# Tuning a minibinder against 3-hydroxyacyl-ACP dehydratase

The target is 3-hydroxyacyl-ACP dehydratase from Bacteroidota.

Target sequence: MKPEEYSILDLIPQRPPFVMIDRLTSCSEKSASGCLFIRESNVLCHSGCLQESGLMECIAQTAAAYTGYHQLSARKEVARGYIGAVKNLVIHSLPPVNTEICSEITVDNELLGYTIITGKIFLNTSMIAECEMRILLEAQKSA

Starting binder: MTDEEKILEFFKEIIEIARKRGGKVKNLEIFMRFPGEVKPALKDSPDDSEEAFLKAAEEFKKKLQ

Predicted structure:
Amino acid sequence: MKPEEYSILDLIPQRPPFVMIDRLTSCSEKSASGCLFIRESNVLCHSGCLQESGLMECIAQTAAAYTGYHQLSARKEVARGYIGAVKNLVIHSLPPVNTEICSEITVDNELLGYTIITGKIFLNTSMIAECEMRILLEAQKSA
Amino acid sequence: MTDEEKILEFFKEIIEIARKRGGKVKNLEIFMRFPGEVKPALKDSPDDSEEAFLKAAEEFKKKLQ
């Protein structure tokens, strides 16, 4: 099943009003991309722009969707939540409402107990934010 | 305070940290299980070592039990 054919709510544990990714647009073994149209009603918007925490969540939720996609492809259940860290966060600008941003994540390393990813946010062709994230998932249990 | 209000306050704290650092944050430890079953933990720290992260992660995991 192609990444964009999934409802985003099937891939991530977050729920409205805190969903910060509309769809997963590509997904490979070590990378993924998504997009978000920034609505005026988005709870993380202020003064006509998506705020810093919304950019961080877009990256985090793209990583969540990456994981959910691979878990469903392996016929597993999607994890309930995420525990992590954000490192070397740089935010160059805040994107205005009524524009679309694109997210990209790359899996840099998989260690015992967690995954390291690099995330980037683009408005058109300009990178507006980047960071490294360390992501822990709750273990899934078999019956 | 509702779960939604708690999550919004958490995100405001992140915004404040990012702005105090001019949009550059070296290390921000975030421990949250969505939808907020455990109180989020947020730590703006210059210590970005793997050892420090793993120690913090183990402490957070204990709170989930």

All structures and binding effects here are computed predictions, not measurements.

## Round 1: I30V

What happens to binding if we introduce I30V?

Prediction: Binding decreases sharply.

In the binder's first strand, I30 makes a backbone hydrogen bond with target G84. The variant has no reliable bound pose, although valine could make the same bond, so that contact doesn't explain the loss. The starting binder remains the template, our best design so far.

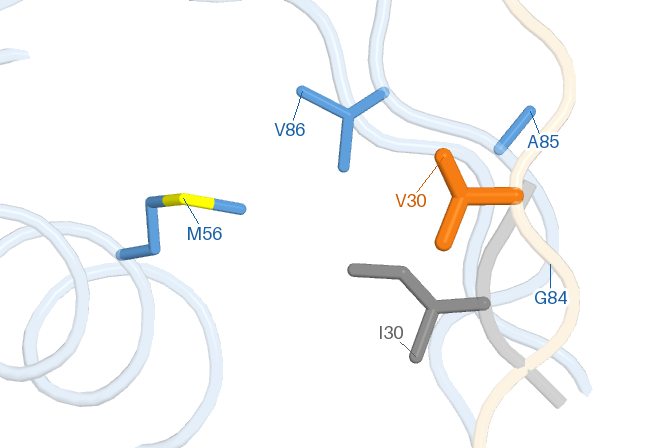
I30V near target M56, G84, A85 and V86, with the old side chain gray, the new one orange and target residues blue. Here and below, any dashes link polar atoms that lie close in one sampled model; only those that persist from model to model count as bonds in the text.

## Round 2: N27Q

Good or bad for binding: N27Q?

Prediction: Bad.

Binder N27, on the same strand, hydrogen-bonds to target K87. Glutamine keeps the amide but adds a carbon, which may misplace it. The variant's pose is uncertain, and N27 stays.

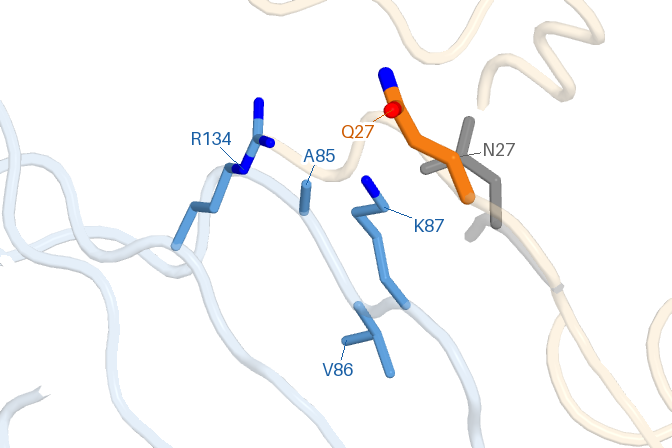
N27Q beside target A85, V86, K87 and R134.

## Round 3: F11L

How does F11L change affinity for the target?

Prediction: It probably lowers it a great deal.

From the binder's first helix, F11 nestles against target F18, L44, S53 and E57. Leucine is also hydrophobic, but presumably cannot replace the broad, flat ring. No convincing complex emerges, and the change is dropped.

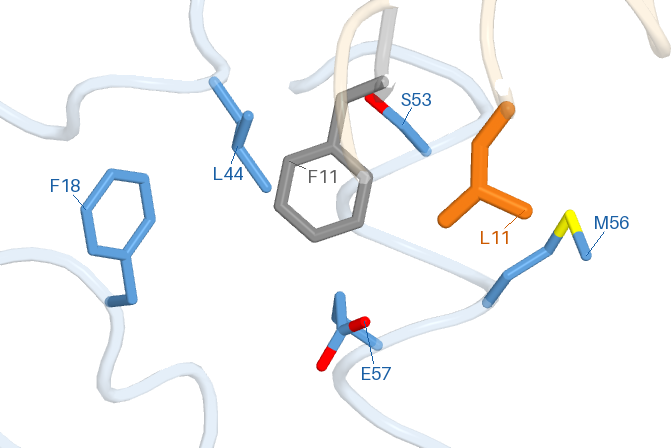
F11L among target F18, L44, S53, M56 and E57.

## Round 4: V25A

Assume V25A is introduced. Is binding predicted to drop?

Prediction: Yes, it drops.

Binder loop residue V25 pairs with the backbone of target N88 and L89 and leans against L89. Trimming it may remove packing that steadies the loop, though the variant cannot be placed confidently. The template stands.

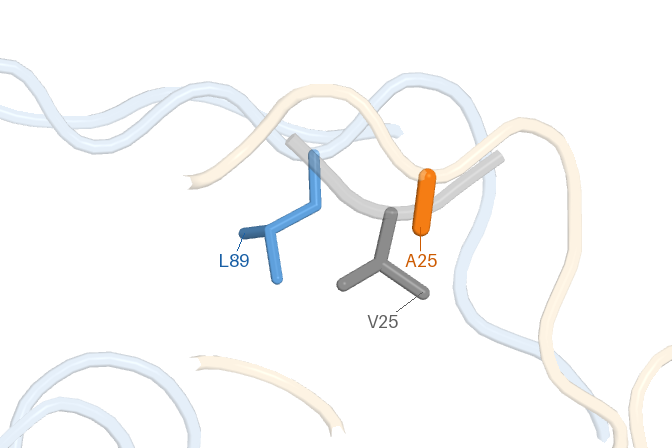
V25A next to target L89.

## Round 5: I15N

Suppose we make I15N. What happens to binding?

Prediction: Binding increases.

In the binder's first helix, I15 rests against polar target residues Q51 and E52. Asparagine instead hydrogen-bonds to the backbone and side chain of target S53, probably a better match for this polar patch. Elsewhere, binder F31 trades packing against target I83 for a backbone bond to it and contacts with G84 and L136, while binder E50 stops packing against target Y114. I15N joins the template.

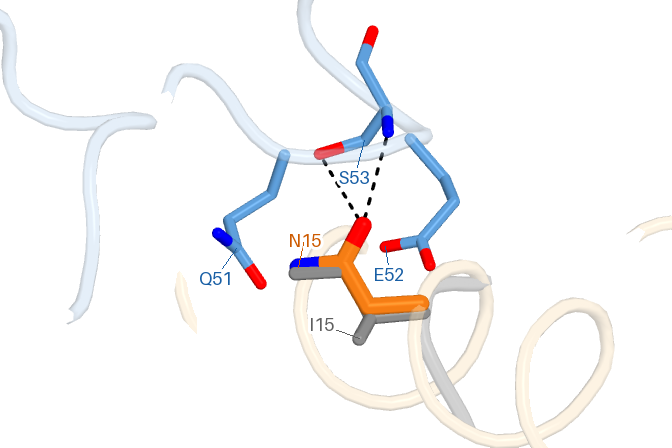
I15N beside target Q51, E52 and S53.

## Round 6: F11V

Is F11V good or bad for binding?

Prediction: Bad.

Valine still reaches target L44 and S53 but loses F18 and E57, suggesting that it is too small to span the site. Binder I14 also loses contact with target S53, and binder I30 with target I83 and V86. F11 stays.

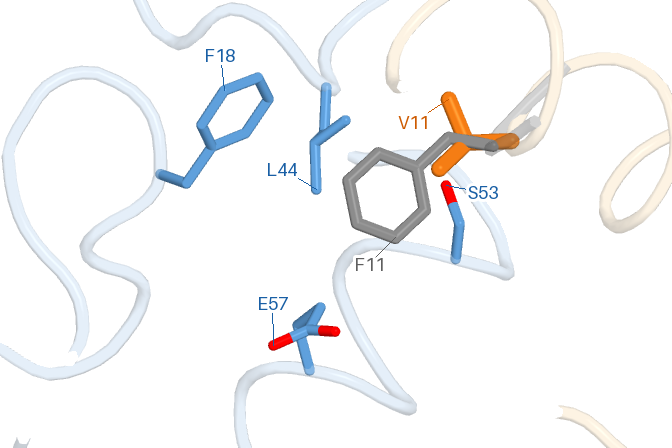
F11V with target F18, L44, S53 and E57.

## Round 7: I30V+G36P

What does I30V+G36P do to affinity?

Prediction: It probably raises it.

Binder V30 keeps the backbone bond to target G84 and the contact with I83, but gives up V86. Binder loop position 36 has no lasting target contact before or after. Binder N15 gains a bond to the backbone of target E52, while binder F31 loses its bond to target I83.

Proline may stiffen the loop, but it is not tested alone, and the template has gained N15 since I30V fared badly in round 1. Valine's effect may depend on its surroundings. Both changes carry forward.

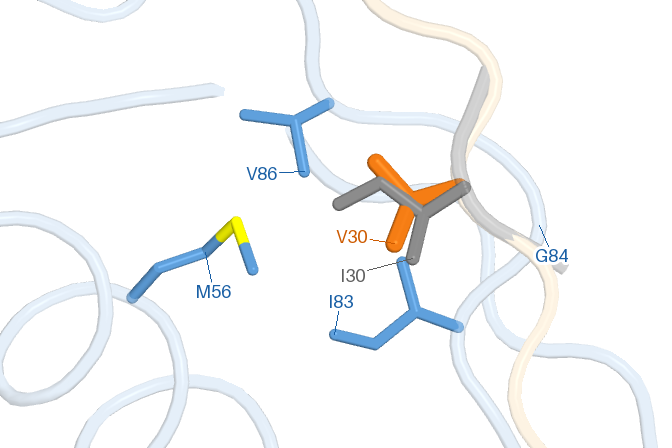
I30V near target M56, I83, G84 and V86.

## Round 8: P40L+A57V

With P40L+A57V, is binding expected to fall?

Prediction: No, it is expected to rise.

Position 40, in the binder's second strand, makes no persistent target contact either way. In the second helix, A57 sits against target L136, whereas V57 only grazes target I83. Binder R33 loses contact with target Y82. These contacts don't explain the gain, which might come from within the binder's fold. Both changes enter the template.

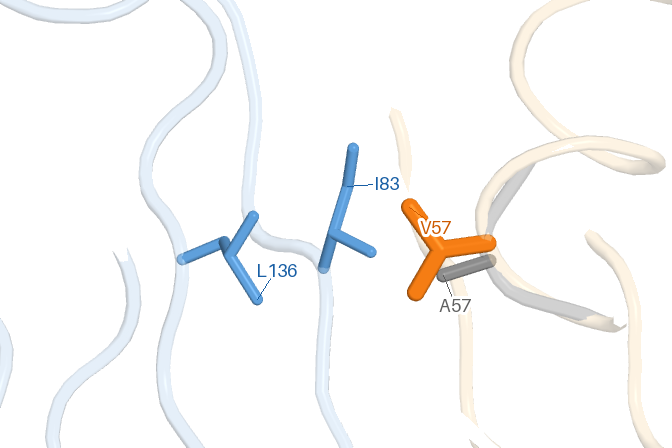
A57V near target I83 and L136.

## Round 9: I7F+F53K

Is the effect of I7F+F53K on affinity positive, negative or null?

Prediction: Negative.

Binder position 7, in the first helix, touches target F18 with either side chain. In the second helix, F53 covers target G84, A85, Y114 and R134; lysine instead puts a positive charge beside target K87 and R134. Binder N27 and D48 lose hydrogen bonds to target K87, as does binder E50 to target Y114.

Repulsion and lost ring packing plausibly outweigh new contacts from binder F34 and V57, though neither change is isolated. Neither is kept.

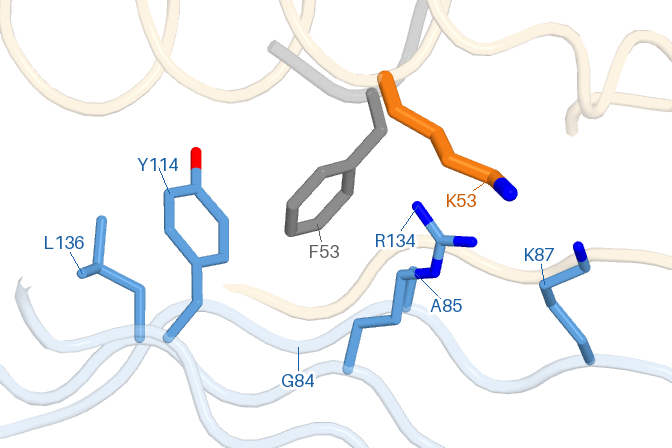
F53K among target G84, A85, K87, Y114, R134 and L136.

## Round 10: F11H+S49Q

What happens to binding with F11H+S49Q?

Prediction: Binding decreases greatly.

Binder H11 retains target L44, S53 and E57, even hydrogen-bonding to E57, but loses F18. In a binder loop, S49 brushes target R134, while Q49 makes no regular contact. Binder D48 swaps its backbone bond to target K87 for salt bridges with K87 and R134. The new polar contacts may not repay the lost hydrophobic packing, though either change could contribute. The template holds.

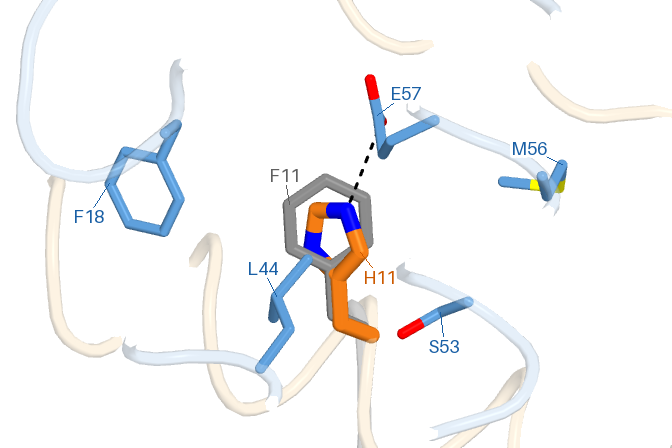
F11H amid target F18, L44, S53, M56 and E57.

## Round 11: A18G

Good or bad for binding: A18G?

Prediction: Very bad.

Binder A18 lies against target E52. Glycine removes its methyl group and tends to loosen helices, either of which could explain why no dependable pose appears. A18 stays.

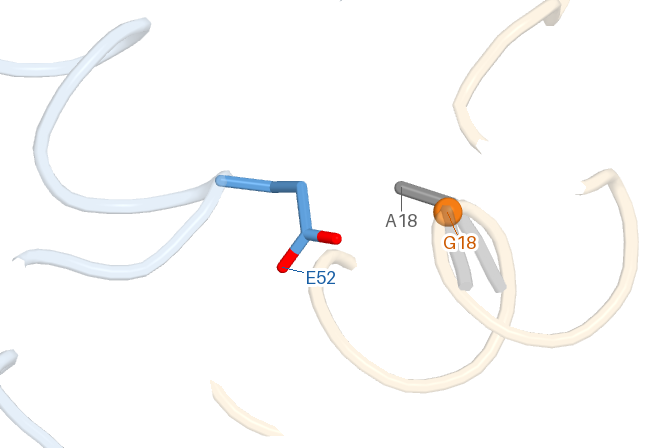
A18G beside target E52.

## Round 12: F34L+F60N

How does F34L+F60N change affinity?

Prediction: It probably lowers it severely.

Binder loop residue F34 touches target Q14 and pairs with the backbone of R80. Binder F60, in the second helix, rests on target I83. Removing both rings likely costs packing, but the variant's pose is unresolved and the effects cannot be separated. Both changes are discarded.

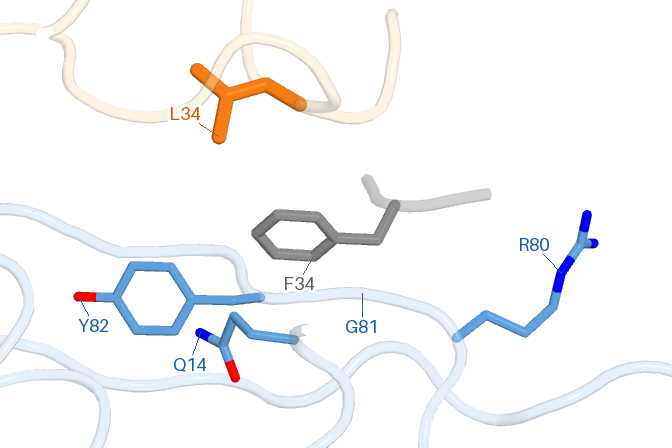
F34L, with the variant overlaid on the template's pose, near target Q14, R80, G81 and Y82.

## Round 13: L8Q+N15H

Assume L8Q+N15H is introduced. Is binding predicted to drop?

Prediction: Yes, steeply.

On the binder's first helix, L8 meets target F18 and V43, and N15 hydrogen-bonds to target E52 and S53. Glutamine may be too polar for the first site, and histidine too bulky for the second. Without a trustworthy pose, either remains possible. The template is unchanged.

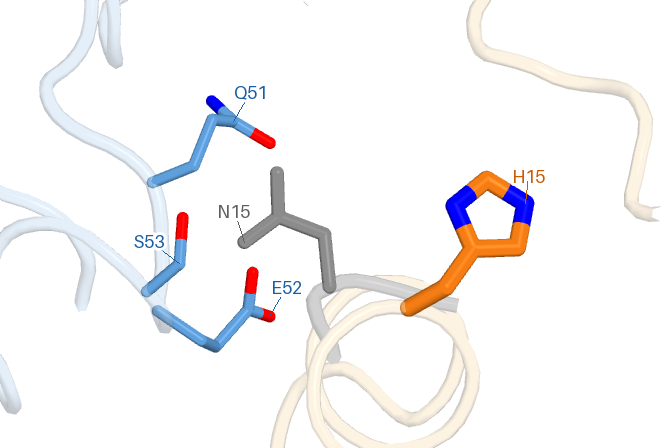
N15H near target Q51, E52 and S53.

## Round 14: R33E

Is the effect of R33E on affinity positive, negative or null?

Prediction: Negative.

In the binder's first strand, R33 forms a salt bridge with target E138 while sitting near the positive target R80. Glutamate reverses this, pairing with R80 but approaching the negative E138. Binder E37 already pairs with R80 in the template, so another acid may add little. R33 stays.

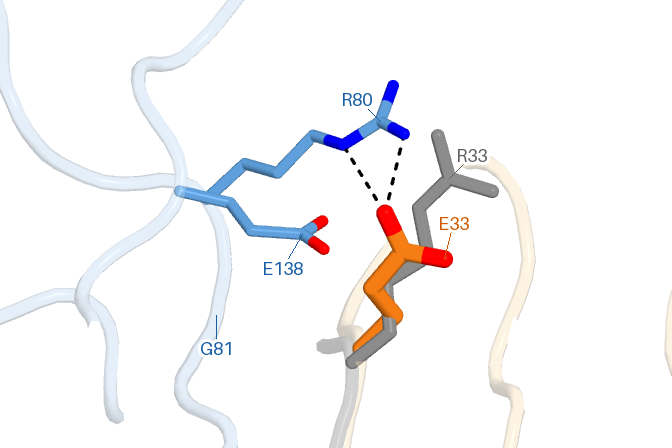
R33E with target R80, G81 and E138.

## Round 15: I14Y

If we introduce I14Y, what happens to binding?

Prediction: Binding decreases sharply.

Binder I14, in the first helix, fits against target S53 and M56. Tyrosine may crowd that space, though there is no reliable pose to confirm it. The template keeps I14.

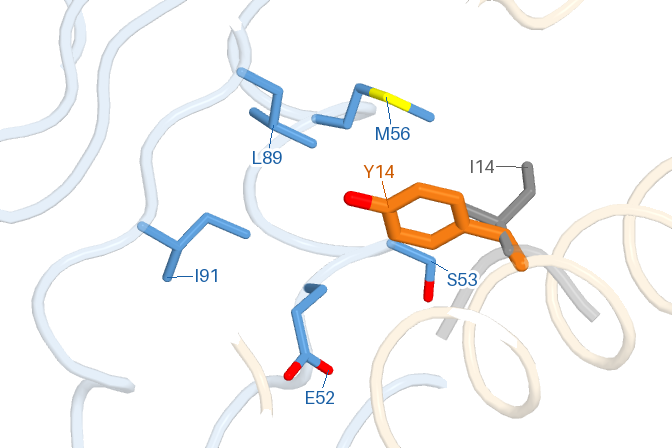
I14Y among target E52, S53, M56, L89 and I91.

## Round 16: K26T

Good or bad for binding: K26T?

Prediction: Neither; it stays about level.

This binder loop position bonds to target N88 backbone to backbone, and threonine preserves that, which probably explains the tolerance. New contacts from binder S49 to target R134 and binder E50 to target Y114 bring no clear benefit. K26 stays.

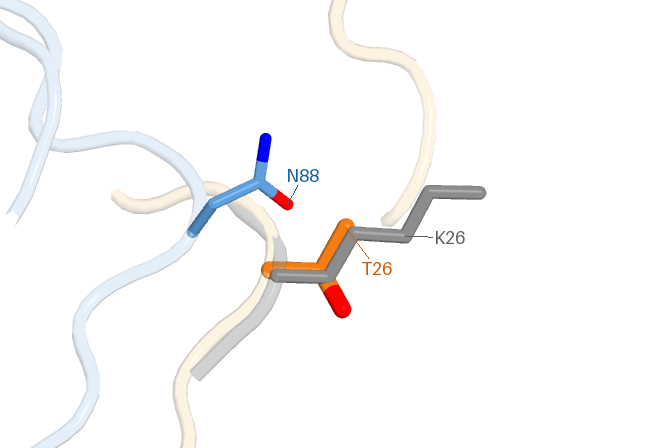
K26T next to target N88.

## What this target wants

The best design comes from round 8. It carries I15N+I30V+G36P+P40L+A57V, has a confidently modelled interface and is predicted to bind far better than the start.

Final binder: MTDEEKILEFFKEINEIARKRGGKVKNLEVFMRFPPEVKLALKDSPDDSEEAFLKAVEEFKKKLQ

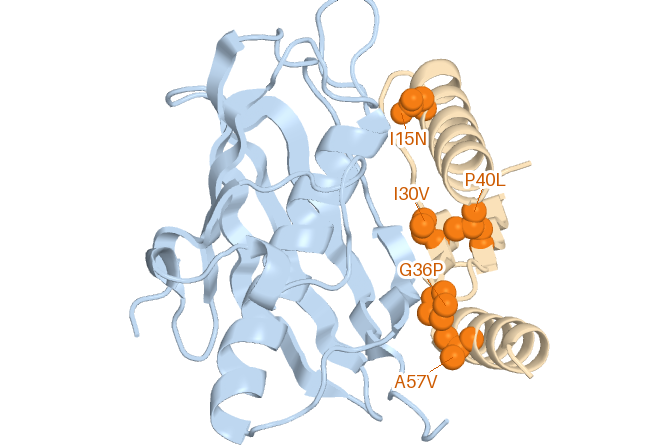
The final complex, with the target pale blue, the binder pale orange and side chains that differ from the start as orange spheres.

Along the binder's first helix, the predictions favor phenylalanine at 11 against target F18 and L44, compact hydrophobic side chains at 14 and 18, and asparagine at 15 to hydrogen-bond with target E52 and S53.

They also favor backbone pairing along target residues 80 to 91, supported by binder V25 for packing, N27 for its short amide and R33 for its positive charge. Rings at binder 34, 53 and 60 and leucine at 8 look worth keeping, as do V30 with P36 and L40 with V57, though that evidence comes from paired changes.

The predictions argue against smaller or more polar residues at binder 11, tyrosine at 14, glycine at 18, an acid at 33 and, more tentatively, a positive charge facing target K87 and R134.